Client: The site on my target includes an arginine that sits on a loop, beside a surface built mostly from helices. The target is a DNA-packaging protein from Eubacteriales, possibly just one domain of it.

Target sequence: MIEQIKLSMRISHDKLDNDIDANINACLCDLSRVGVATAGKENDPLIVKSAEFYCKWQYNYDGSADRYERAYVALRDSLSLCGDYNAK

Starting minibinder, 78 residues: SLLTELATLAGAASEVGSDDTVNKAEDLIYRASKAATRLARKENSGSIKAIKKEIKELKQELKDLQAEHAALEAELAN

Predicted starting complex, target first:
Amino acid sequence: MIEQIKLSMRISHDKLDNDIDANINACLCDLSRVGVATAGKENDPLIVKSAEFYCKWQYNYDGSADRYERAYVALRDSLSLCGDYNAK
Amino acid sequence: SLLTELATLAGAASEVGSDDTVNKAEDLIYRASKAATRLARKENSGSIKAIKKEIKELKQELKDLQAEHAALEAELAN
């Protein structure tokens, strides 16, 4: 997951890895909070994209934090209503 | 699903450095996510027809973007 996020943000070094890991975990917690099943889905394309949007939001990627906040919230909310992603 | 195909396309485009394709796919993910939520909540009967039309349009835009990406990959391979 972290390597996909770093590629998406065009980060080629390891100096932010601990901070990115903290933000990934914060994203997974927020997904779980709204009922999205995340366990064993660390390579699921939509879970990875959610974390990408979350990190782009947090780091103001390309100056577009507002765009990525909206994209994250929209994707998260749609997953919470999707039967394949509902936590029991 | 449409969202999964869009996310897969965005990942493939990111790997080859096609930031324009990534941006387009991410905008489609946003629009598709909002449409999916509205459909799941069944927000009035008139909106359901409009939402289904929007989803059909998004599926066509995905197909067009996939074709554009494949053509770019073919050109880079030459």

How do the two fit together?

Consultant: Every structure and binding effect here is a computational prediction, with no laboratory measurement behind it. That arginine is the target's R10, which forms a salt bridge with binder D19 and a backbone hydrogen bond with binder S14. The binder's first helix also sets L3 and A7 against target L46 and P45. Its second helix supplies most of the interface: N23 hydrogen-bonds to target R67, E26 pairs with target K49 and K56, and the stretch from I29 to R41 lies along target F53, A74, L75 and L81. Each mutant is compared with the best design so far, the incumbent, and all changes are to the binder.

Client: What does A10L do, in the first helix?

Consultant: Predicted binding is essentially unchanged, so the starting design remains the incumbent. Alanine only grazes target K49, whereas leucine rests against both K49 and F53. Meanwhile binder E26 trades its salt bridge with K49 for one with target R67, and binder I29 loses touch with K49. The larger side chain seems to rearrange contacts without a net benefit.

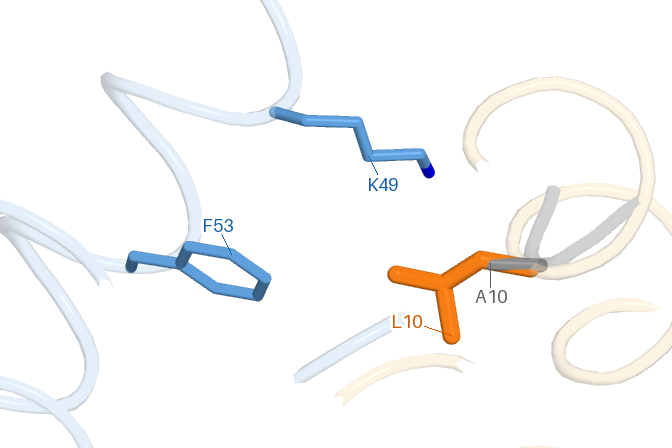
A10L beside target K49 and F53, with the old side chain in gray, the new one in orange and target residues in blue. The close-ups each come from a single predicted structure, whose polar contacts are dashed; the text counts only contacts that most of the models share.

Client: And K34R+A36S, in the second helix?

Consultant: The pair performs about like the incumbent in silico and is dropped. Lysine 34 lies against target A74, which arginine only brushes. Position 36 stays at the fringe of target S78, so serine's hydroxyl finds no evident use.

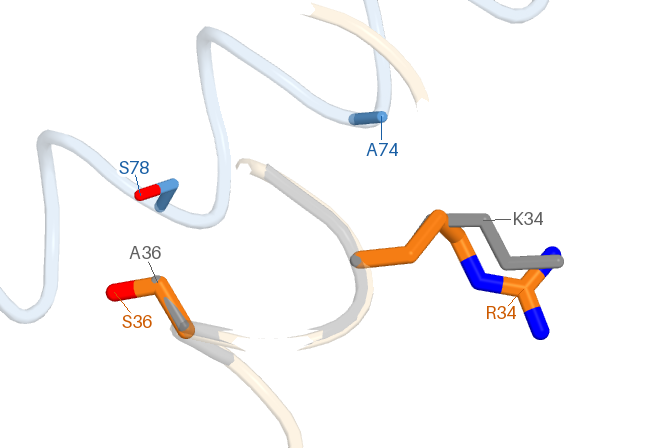
K34R+A36S with target A74 and S78.

Client: What about I48S, in the third helix?

Consultant: The modelled interaction gets stronger, and this mutant becomes the incumbent. Neither isoleucine nor serine has a lasting contact with the target, so the interface doesn't explain it. A small polar residue here might alter how the binder's own helices settle, but that is conjecture.

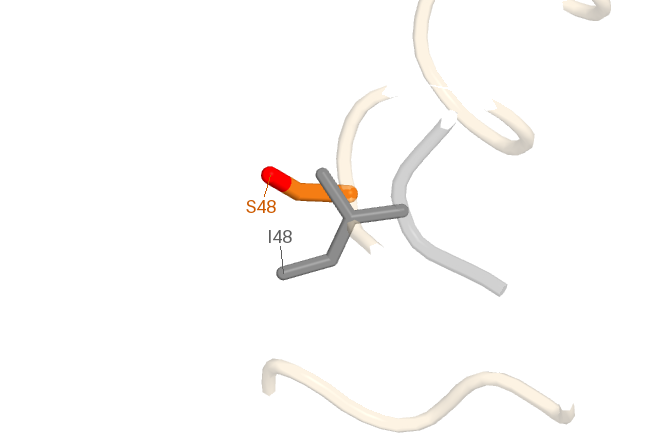
I48S, with no target residue near enough to draw.

Client: How does E26K+K34L fare?

Consultant: It brings a large predicted loss and is discarded. The mutant has no reliable placement on the target, so its contacts can't be read. In the incumbent, E26 lies against target F53 and bridges to K49 and K56, though target E52 is also close. A lysine there would face two positive charges, making repulsion the likely cause. K34L replaces a residue that only skims target A74, but its share can't be separated.

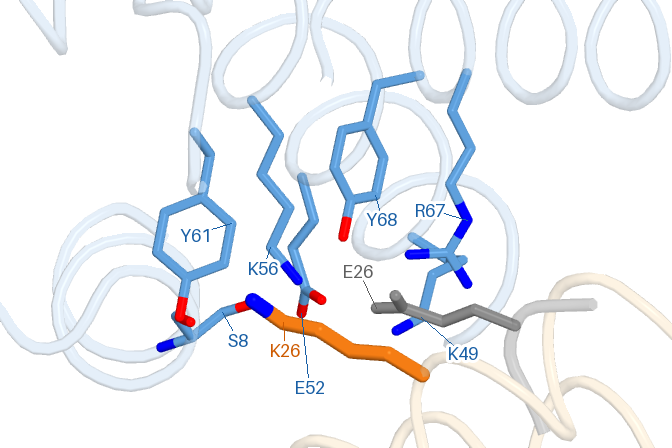
E26K, laid onto the earlier design's pose, with target K49, E52, K56 and nearby residues.

Client: What happens with T4S+D19S?

Consultant: There is no appreciable predicted gain or loss, and the incumbent stands. Position 4, in the first helix, stays loosely beside target P45, L46 and Y85. Serine 19, in the second, gives up the aspartate's salt bridge with target R10. That bridge looks dispensable in this setting, perhaps because water competes well for an exposed pair of charges.

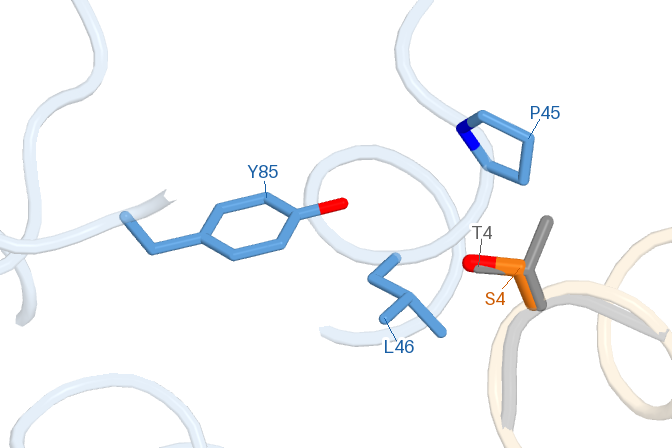
T4S with target P45, L46 and Y85.

Client: And A36S+R41I?

Consultant: This mutant underperforms in silico, so it is set aside. Position 36 again just brushes target S78. Late in the second helix, R41 rests against target L81, and isoleucine loses that contact. Arginine's long carbon stem may reach a hydrophobic neighbor that a shorter, branched side chain cannot. Since A36S was tolerated alongside K34R, R41I is the likelier cause, though it isn't tested alone.

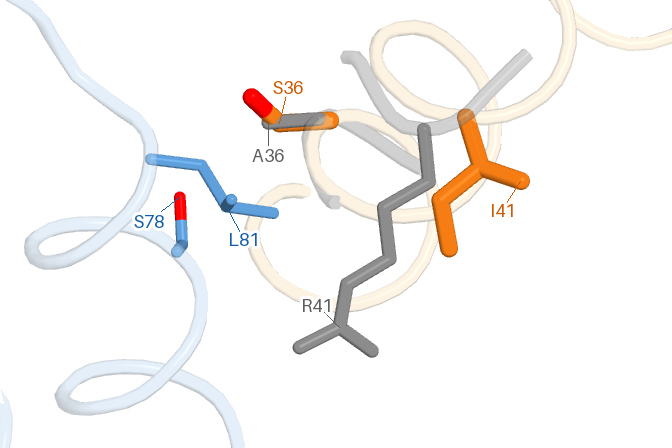
A36S+R41I with target S78 and L81.

Client: What comes of S14D+E57K?

Consultant: Predicted binding is stronger, and both changes enter the incumbent. In the first helix, serine's backbone hydrogen bond with target R10 gives way to an aspartate that forms a salt bridge with R10 and nestles against target L7 and S8. Binder E15 also comes to rest on L7. Pairing with the arginine plausibly outweighs the like charge of nearby target E52. Position 57, in the third helix, stays clear of the target, but an indirect contribution remains possible.

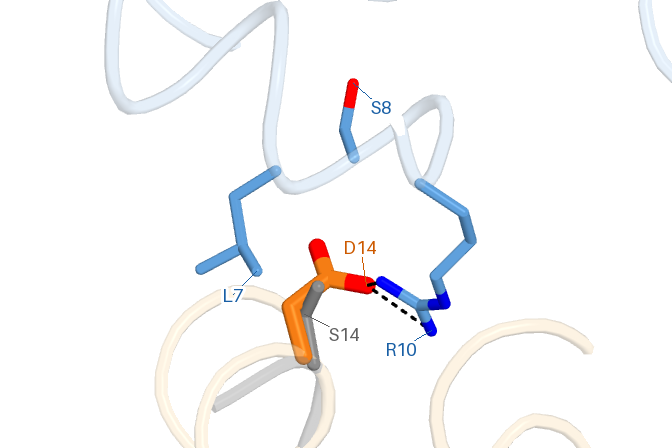
S14D with target L7, S8 and R10.

Client: What does Q60K do?

Consultant: The modelled interaction holds level, and the change isn't kept. Neither glutamine nor lysine at this third-helix position engages the target, so the added charge has no partner there.

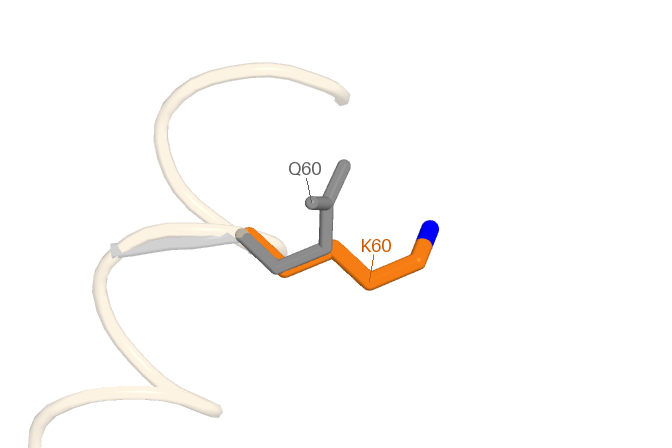
Q60K, with no target residue close enough to show.

Client: How about T8K+E15K+K34Q?

Consultant: Predicted binding stays about the same, as does the incumbent. In the first helix, lysine 8 lies more fully against target P45 than threonine does, while lysine 15 loosens the glutamate's contact with target L7. Binder D14 gains a hydrogen bond to target Q4, and position 34 remains marginal to target A74. These shifts may cancel, or each may matter little.

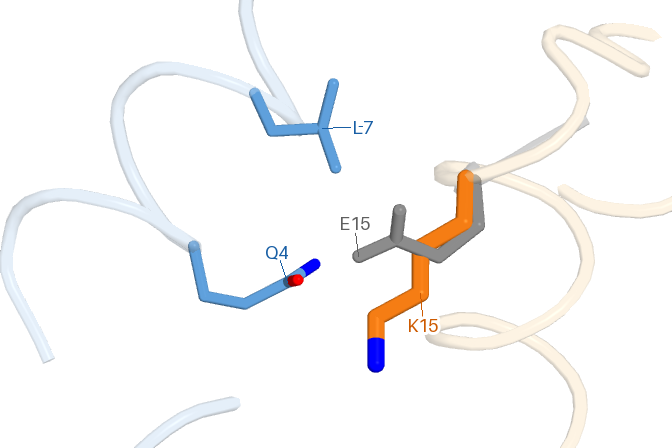
E15K with target Q4 and L7.

Client: And G11S, also in the first helix?

Consultant: It matches the incumbent in silico and isn't adopted. Serine generally suits a helix somewhat better than glycine, but neither makes a persistent contact with the target here.

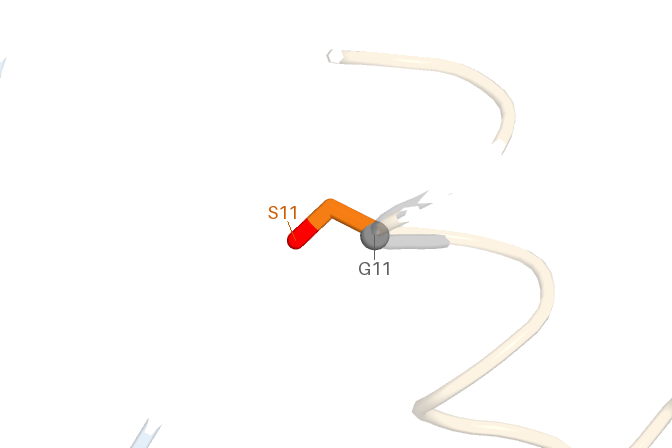
G11S, with no target residue within drawing range.

Client: What is the result for G17P+E26F+I29W?

Consultant: The modelled interaction gets far weaker, with no dependable bound arrangement, and the incumbent stays. Phenylalanine cannot reproduce E26's salt bridges to target K49 and K56 or its hydrogen bond to Y68. Tryptophan may be too bulky where I29 fits against target K49 and F53, and proline restricts a loop where G17 skirts target R10. Any of these could contribute, although this is another large predicted loss in which E26 is replaced.

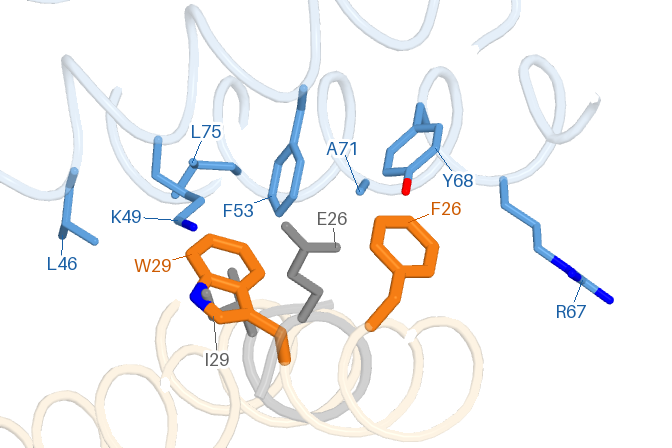
E26F and I29W with target K49, F53, Y68 and surrounding residues.

Client: What about N44A, in the loop after the second helix?

Consultant: That gives a predicted loss and is left behind. Neither residue has a steady hold on the target. Binder E15 loses its contact with target L7, but that is far from the change and offers no clear explanation. Asparagine often stabilizes turns, so it may help shape the binder's own loop.

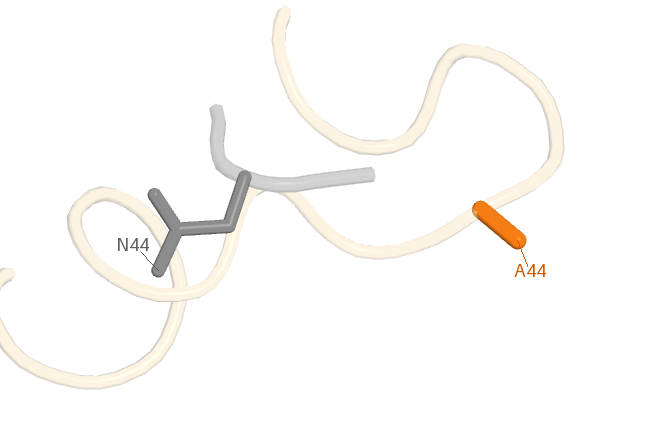
N44A, with the old binder laid onto the new pose and no target residue near enough to draw.

Client: How does T8K+A12E compare?

Consultant: Predicted binding hardly moves, so neither change is retained. Lysine 8 again settles against target P45, and position 12, a turn further along, stays off the target as either residue. Binder E15 loses target L7 here too, which suggests that this contact doesn't account for the N44A result.

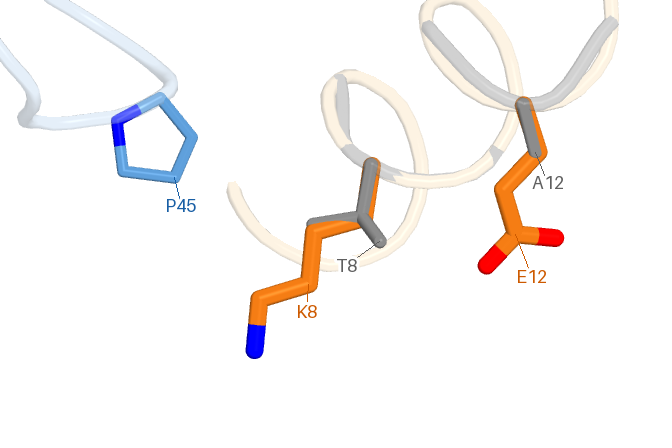
T8K+A12E with target P45.

Client: And A50E?

Consultant: The mutant is on a par with the incumbent in silico and doesn't replace it. This third-helix position has no regular target partner before or after. Binder R41 picks up contact with target L81, without any evident benefit.

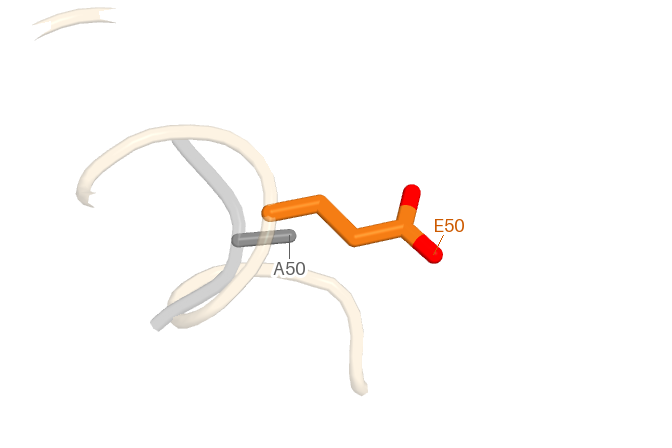
A50E, with no target residue close enough to include.

Client: What does D14P do?

Consultant: Predicted binding is much weaker, so D14 stays. Proline loses the salt bridge with target R10 and the contacts with L7 and S8. Being relieved of the like charge at target E52 evidently doesn't compensate. Proline also lacks the backbone NH that a helix uses for hydrogen bonding, so the loss may reflect a distorted helix as well as the missing charge.

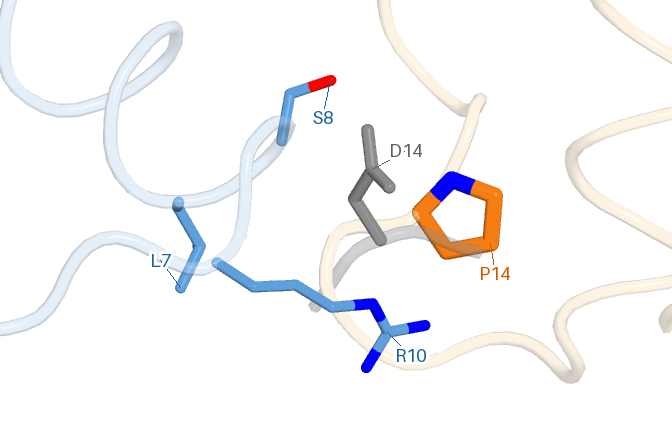
D14P with target L7, S8 and R10.

Client: What happens with L3Y+A10R+D19S?

Consultant: It underperforms badly in silico, with no trustworthy position on the target, and isn't carried forward. Tyrosine may crowd the spot where L3 meets target L46. Arginine puts a positive charge where A10 grazes target K49, and since leucine was tolerated there, charge is more suspect than bulk alone. D19S removes a bridge to target R10 that seemed expendable in an earlier design. The blame can't be assigned to any one change.

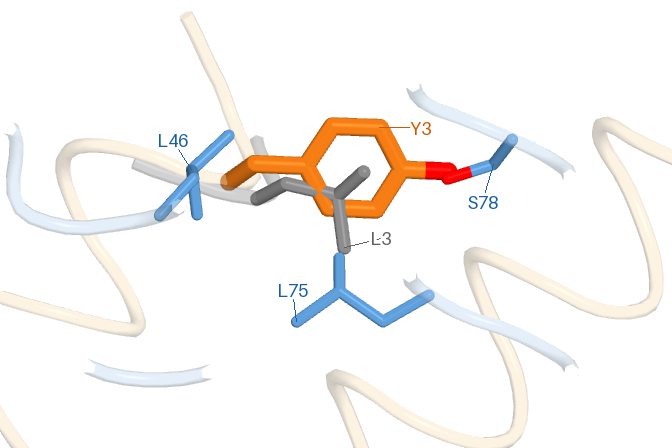
L3Y, laid onto the earlier design's pose, with target L46, L75 and S78.

Client: How about T8K+E15K?

Consultant: The modelled interaction is about as strong as before, and the incumbent holds. Lysine 8 leans on target P45, lysine 15 only skims Q4 and L7 where glutamate rested on L7, and binder D14 hydrogen-bonds to target Q4. This echoes the mutant that also carried K34Q, suggesting that glutamine 34 wasn't masking a benefit.

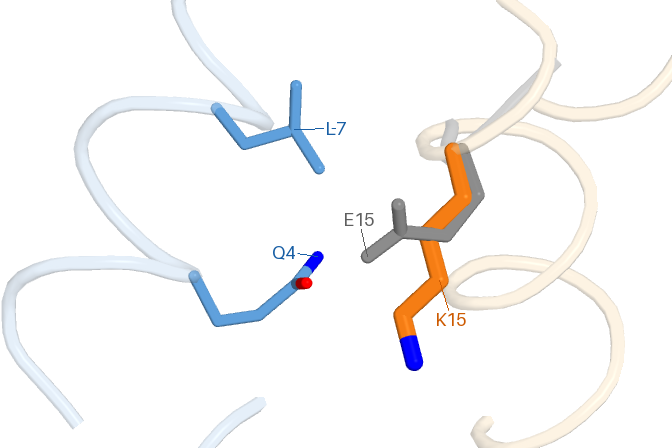
E15K beside target Q4 and L7.

Client: And E5S+E43K+I51V?

Consultant: This mutant outperforms the incumbent in silico and takes its place. The changes lie in the first helix, the loop after the second, and the third helix, and none holds a target contact before or after. The binder's net charge becomes more positive and one hydrophobic side chain shrinks, but the contacts don't explain the gain or single out a change.

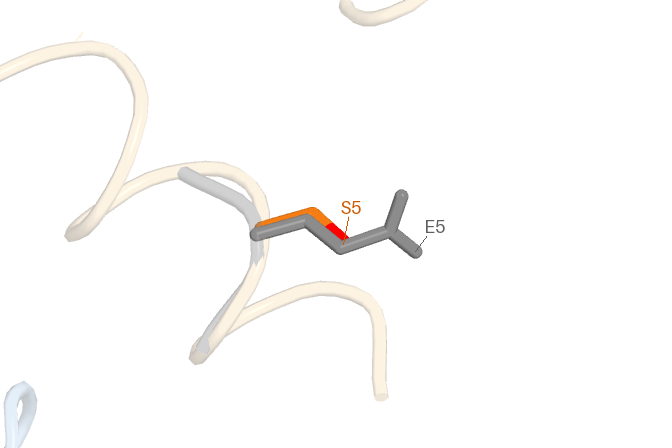
E5S, with no target residue near enough to appear.

Client: Which design is best overall?

Consultant: That one, which carries E5S+S14D+E43K+I48S+I51V+E57K. Its predicted binding is far stronger than the starting design's, and its interface is modelled with confidence. Of the changed residues, only D14 engages the target directly.

Final sequence: SLLTSLATLAGAADEVGSDDTVNKAEDLIYRASKAATRLARKKNSGSSKAVKKEIKKLKQELKDLQAEHAALEAELAN

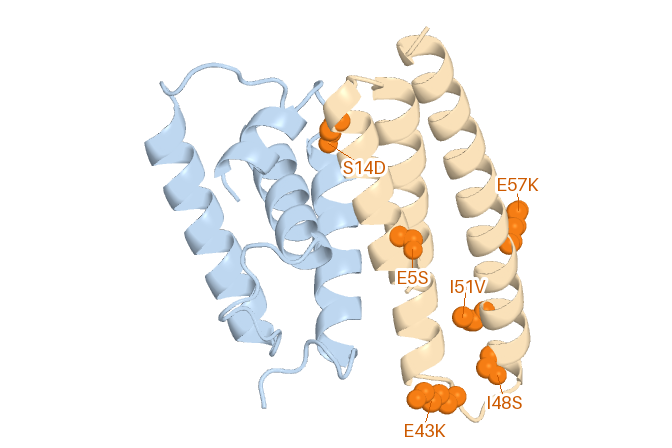
The whole final complex, with the target in pale blue, the binder in pale orange and side chains that differ from the start as orange spheres.

Client: So what does this target want from a binder?

Consultant: The predictions favor acidic side chains facing its basic ones: binder D14 at target R10, and binder E26 between K49 and K56, with a hydrogen bond to Y68. Binder D19 also pairs with R10 but appears less important. Binder N23 and D27 provide polar partners for target R67, though neither is varied.

Around these, the favored design covers the target's nonpolar surface, with binder L3 on L46 and L75, I29 on F53, Y30 on A74, and T37, A40 and R41 on L81. A long side chain seems useful at 41, and the loop does better with N44 than with alanine. Binder positions 8, 15 and 34 tolerate the polar alternatives tried, and positions away from the interface deserve attention, since some predicted gains arise there.

The predictions argue against proline at 14 and, less certainly because the changes come in groups, against losing the acid at 26, placing positive charge near target K49, or putting bulky aromatics at 3 and 29.